Designing a minibinder against PDC-109

How does a small helical protein get a grip on a surface where tryptophans, tyrosines and methionines lie among charged groups and loops? Bulky side chains have to be accommodated, and any polar group taken out of water needs a new partner. That is the problem posed by our target, the bovine seminal plasma protein PDC-109. Every structure and outcome here is a computed prediction, untested by experiment.

The target sequence is: DQDEGVSTEPTQDGPAELPEDEECVFPFVYRNRKHFDCTVHGSLFPWCSLDADYVGRWKYCAQRDYAKCVFPFIYGGKKYETCTKIGSMWMSWCSLSPNYDKDRAWKYC

Our starting binder, with 87 residues, is: QRRRLSEEEFIAAFQRFYRELARDVESLSPLQVERRFRAFARAAGYTGEAAERLQYTFLEVFSEVRNGKLTSAEIAAFARLLLKEVQ

Folding the sequences together gives this model.
């Protein structure tokens, strides 16, 4: 079934969700911003593009759709194979791209 | 050092803080997120051990919400959860 759940709450920029076996593509570009994770940009609820350049194919994010850590990643010119507290005081974090110095996309672990 | 805000004042201040944080979060490093919350806690009248408890609870919940965009009611509930840590 390629249409598991059609949302009745539209986004401002997209058609109704077409839930298929397709998965989020990260990063994706929407309205000239690059997104490395599900976003509420242009929407009331977190969503992701099904294409690297948004062309109207998207889905709302379930828990499994959120971006995961990318290992290894570059931070401060060094490679990290795991979450790190370097650059943080309280919680460890990881990059959502191979190069945090370039992309500045991250999440707490 | 500022006196502690009442519950009502804290919730309102946290709602403003959270909306500003969520607006900016994609351009902030982990340390910058942490510094913003610490500044909020200090302005709300919390220092020392109490501020540290707020900090840990804030970061734990914030890490779980992922996107940082919550409704006003959800932000208020988040504020109330934080206040339980220092009551």
């Amino acid at each position: 079934d390629q249409d598991e759940g059609v949302s009745t709450e539209p986004t401002q920029d997209g058609p109704a969700e077409l839930p298929e076996d397709e998965e989020c593509v990260f990063p994706f570009v929407y309205r000239n911003r690059k997104h490395f994770d599900c976003t509420v940009h242009g929407s009331l609820f977190p969503w992701c593009s099904l294409d690297a350049d948004y062309v109207g194919r998207w889905k709302y994010c379930a828990q499994r759709d959120y971006a995961k850590c990318v290992f290894p990643f570059i931070y401060g010119g060094k490679k990290y194979e795991t979450c790190t507290k370097i650059g943080s005081m309280w919680m460890s974090w990881c990059s959502l791209s191979p190069n945090y110095d370039k992309d500045r996309a991250w999440k707490y672990c | 050092q500022r006196r502690r805000l009442s519950e009502e004042e804290f919730i309102a201040a946290f709602q403003r803080f959270y909306r500003e944080l969520a607006r900016d979060v994609e351009s902030l490093s982990p340390l910058q997120v942490e510094r913003r919350f610490r500044a909020f806690a200090r302005a709300a009248g919390y220092t020392g051990e109490a501020a540290e408890r707020l900090q840990y609870t804030f970061l734990e919940v914030f890490s779980e919400v992922r996107n940082g965009k919550l409704t006003s009611a959800e932000i208020a509930a988040f504020a109330r959860l934080l206040l339980k840590e220092v009551q």

This binder has no reliably predicted position on the target. Each design modifies the best one so far, the incumbent, and is judged against it.

We begin in the binder's second helix with E34N/R38V, which appears to impair predicted binding. An acid becomes a shorter, neutral amide, and a long base becomes a small branched hydrocarbon. Neither version settles convincingly on the target, so contacts cannot explain the loss.

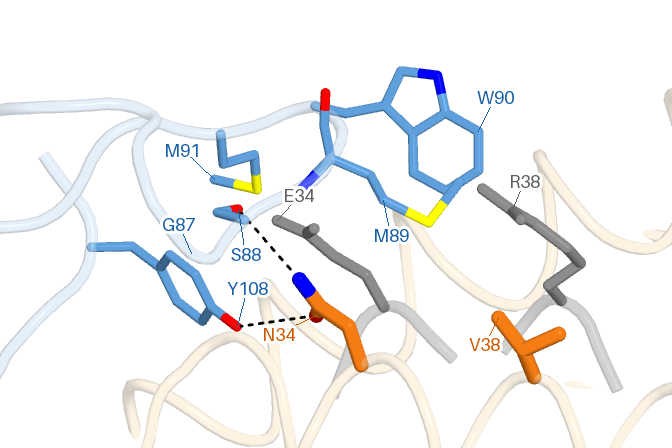
E34N/R38V with target G87, S88, M89, W90, M91 and Y108, showing old side chains in gray, new ones in orange and target residues in blue. Each close-up shows one of several predicted models, with close polar atoms joined by dashes; the description keeps to bonds found in a majority of the models.

After L59V, in the third helix, the binder is predicted to hold on more loosely than the incumbent does. Valine has less reach than leucine and is less comfortable in a helix. Either could matter, but the binder's placement remains uncertain.

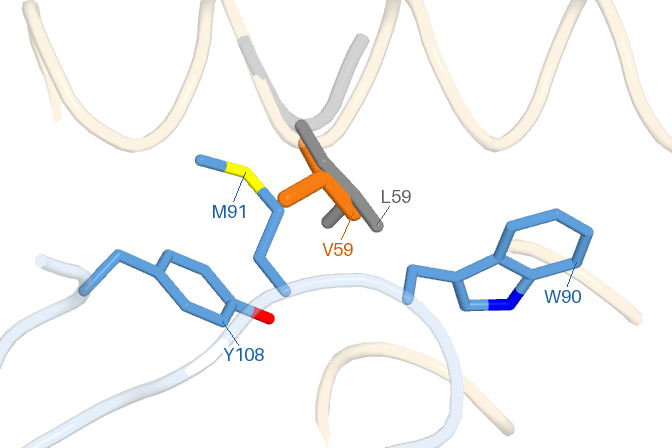
L59V with target W90, M91 and Y108.

The E34F/L59Y variant's modelled engagement with the target likely fades. This design puts an aromatic ring on each of those two helices, yet no dependable arrangement emerges against the target's own rings. We still have the starting binder as our incumbent.

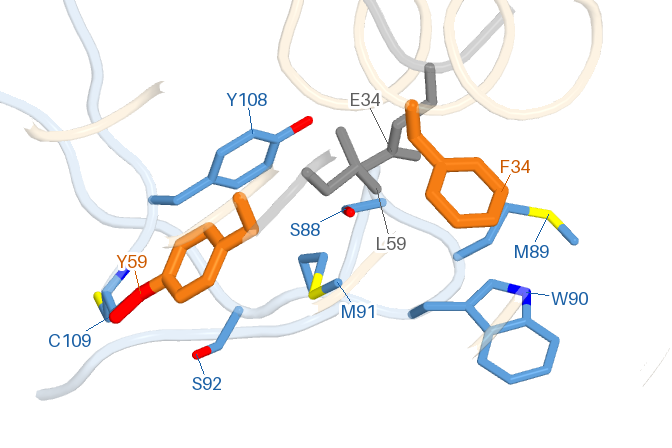
E34F/L59Y beside target residues S88 through S92, Y108 and C109.

Incorporating E52D, in the third helix, is expected to boost affinity. The charge stays while the side chain shortens by one carbon, and the binder now takes up a definite position, with D52 just grazing target W90. So light a touch hardly explains the gain by itself. We carry E52D forward.

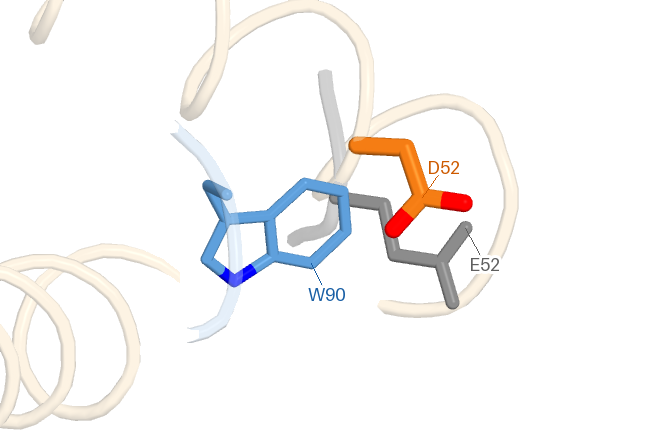
E52D beside target W90.

S29F/V33L appears to impair predicted binding severely. In the incumbent, loop residue S29 brushes target Y100 and W106, while V33, in the second helix, rests against W106. With both enlarged, the binder loses its defined position. Crowding near W106 is a reasonable inference, although we cannot say which substitution is responsible.

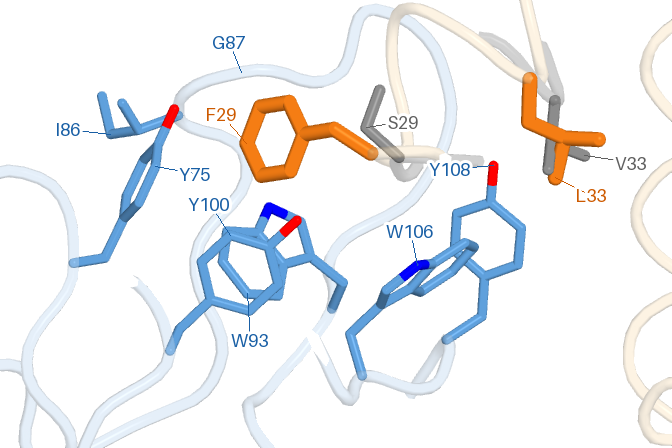
S29F/V33L among target residues including W93, Y100, W106 and Y108.

After P30W, the modelled binder holds on far more loosely than the incumbent. Its P30, early in the second helix, nestles against target W93, W106 and Y108, and its backbone hydrogen bonds to Y108. With tryptophan there, no convincing complex forms. Proline's compact ring probably suits an aromatic cluster that has no room for another indole.

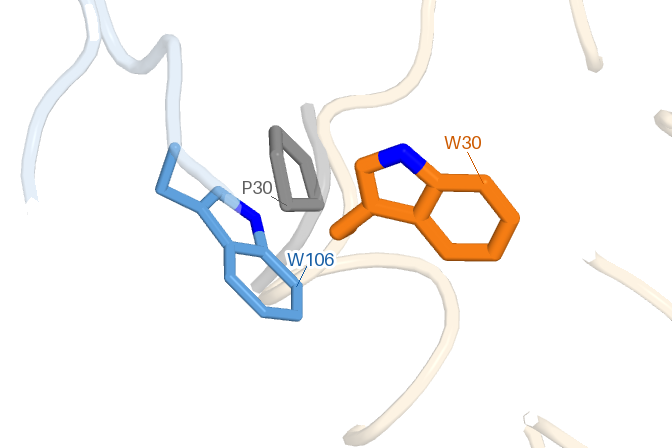
P30W near target W106, with the old binder laid onto the new pose.

The L31P/R66Q variant's engagement is predicted to fade sharply. Binder L31, in the second helix, lies against target S88 and M89 and shares a backbone hydrogen bond with G87. Binder R66, in a loop, forms a salt bridge with target D37, contacts Y66 and K107, and hydrogen bonds to the backbone of A67. The variant cannot be placed reliably. Proline lacks an amide hydrogen, which could cost the bond to G87, but the two substitutions are not separated here.

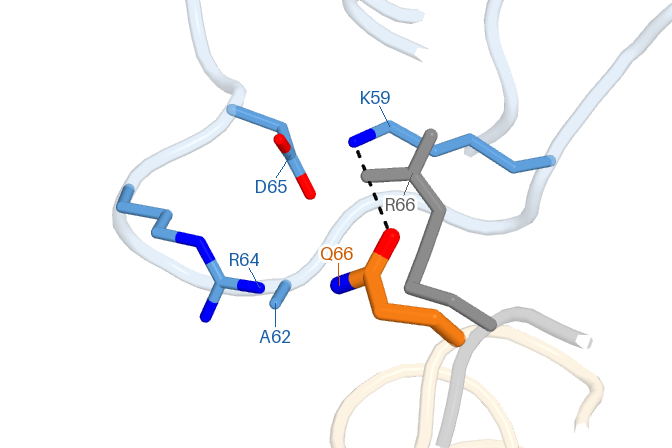
R66Q near target K59, A62, R64 and D65, with the old binder laid onto the new pose.

Incorporating R66E is expected to boost affinity slightly. The glutamate stays against target Y66 but gives up the salt bridge and now faces a like charge in target D37. On the other side of the ledger, a positive charge no longer sits by target K107, and binder E26 gains a hydrogen bond to target T39. Perhaps those benefits just outweigh the costs. R66E joins E52D in the incumbent.

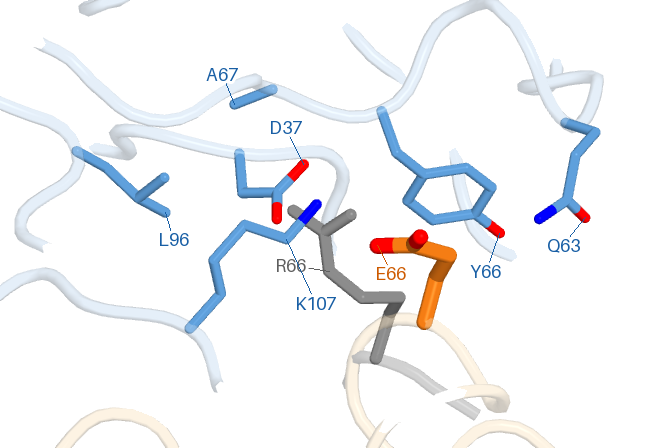
R66E with target residues including D37, Y66, A67 and K107.

Q55G/Y56E, in the third helix, appears to improve predicted binding greatly. Before, binder Q55 leans on target W90 and Y56 has no lasting contact. Afterward, G55 only skims that ring and E56 lies against it. The second helix gains too: binder F37 now meets W90, while E34 and R38 meet target M89. Removing the side chain at 55 may let this target loop sit more snugly between the helices, though the credit belongs to the pair. We keep both.

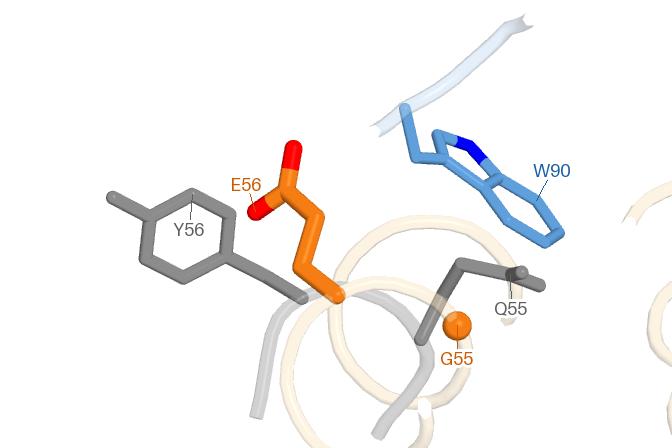
Q55G/Y56E beside target W90.

After K69R, the binder is predicted to hold on about as tightly as the incumbent. Both long, positive side chains reach from this binder loop to target V40, so they seem interchangeable here. Binder E66 and N67 pick up contacts with target Y66 to no evident advantage, and the lysine stays.

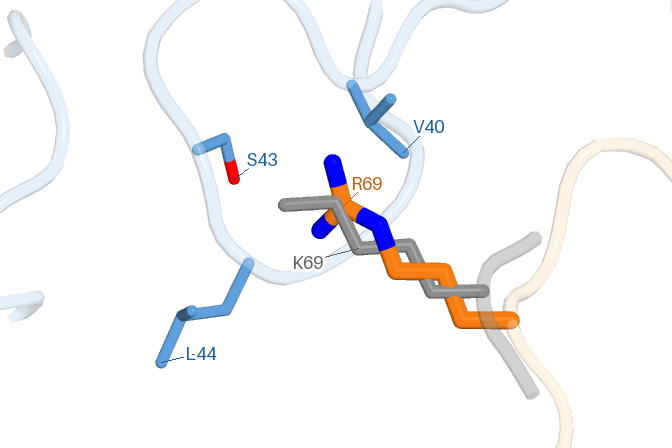
K69R with target V40, S43 and L44.

The S63G variant's computed engagement likely weakens. Binder S63, in the third helix, sits against target Y108, whereas glycine makes no steady contact. New contacts appear elsewhere, including binder P30 with Y108 and binder E34 and E60 with target M91, but they do not compensate. The cost may come from lost packing or a more flexible helix. We keep the serine.

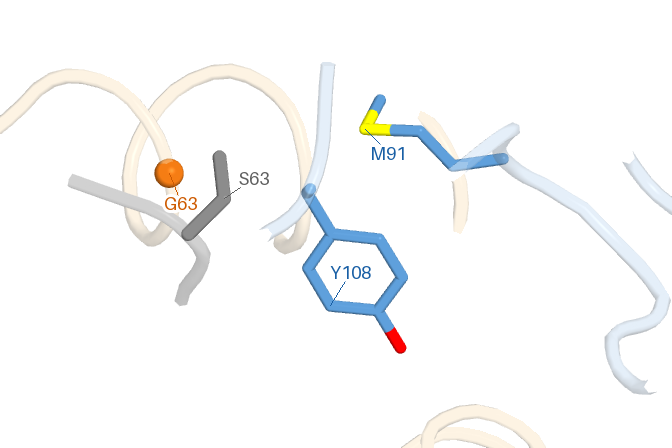
S63G with target M91 and Y108.

Incorporating E34A/K69R is expected to reduce affinity. Binder E34 hydrogen bonds to the backbone of target M89 and W90 and to Y108, while touching all three and S88. Alanine retains only the packing with M89 and W90. Meanwhile, binder residue 69 moves from target V40 to F45 and P46. Since K69R alone makes little difference, the likelier cause is the missing carboxylate, a group well suited to accepting hydrogen bonds from a loop's backbone. The incumbent stands.

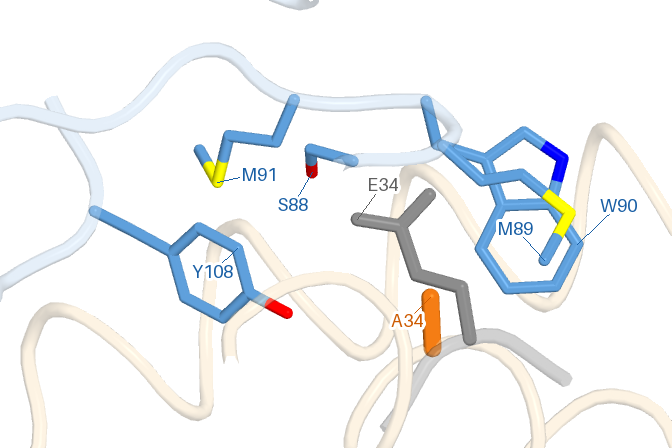
E34A with target S88, M89, W90, M91 and Y108.

P30S/L31R appears to impair modelled binding badly. The incumbent sets P30 against target W93 and W106, and L31 against S88 and M89, and each also makes a backbone hydrogen bond. With two polar replacements, the binder no longer finds a clear position. Lost hydrophobic packing is a plausible reason, but we cannot divide the blame.

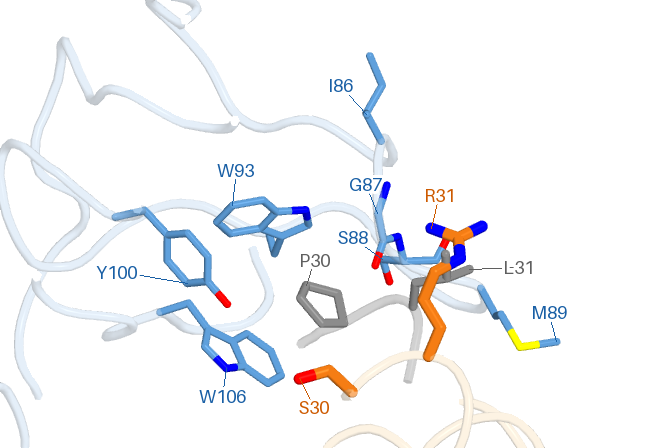
P30S/L31R among target I86 through M89, W93, Y100 and W106.

After D52M, the binder's predicted hold is far looser than the incumbent's. In the current incumbent, D52 hydrogen bonds to target W90, which methionine scarcely contacts. Binder E56 also loses its packing with W90, and binder R38 with target M89. Since aspartate also outperforms the original glutamate, this position seems to favor a hydrogen bond acceptor on a short side chain.

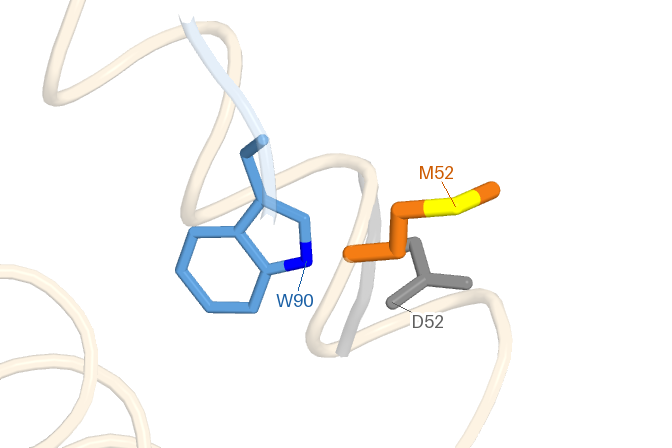
D52M beside target W90.

Our best design overall is therefore E52D/Q55G/Y56E/R66E, with a confidently modelled interface and far better predicted binding than the start.

Its sequence is: QRRRLSEEEFIAAFQRFYRELARDVESLSPLQVERRFRAFARAAGYTGEAADRLGETFLEVFSEVENGKLTSAEIAAFARLLLKEVQ

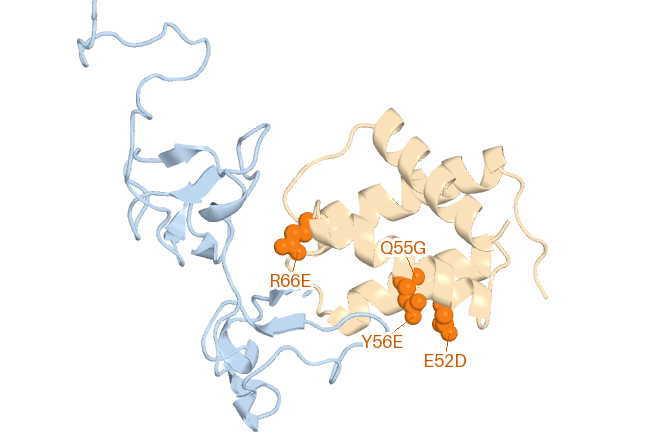
The whole final complex, with the target pale blue, the binder pale orange and side chains that differ from the start as orange spheres.

So what does this target want? The predictions favor compact, nonpolar binder residues early in the second helix: P30 against target W93 and W106, V33 against W106, and L31 along S88 and M89. They favor glutamate at binder position 34, hydrogen bonding to the target's loop backbone and Y108. Around target W90, they place binder F37, R38, E56 and L59, with a short acceptor at 52 and glycine at 55 accompanying E56. Binder S63 supplies a small side chain against target Y108. The following binder loop seems more tolerant, with a slight preference for glutamate over arginine at 66 and either lysine or arginine at 69.

The predictions argue against adding bulk near target W106, making binder positions 30 and 31 both polar, stripping the side chain from 63, or giving up the carboxylates at 34 and 52.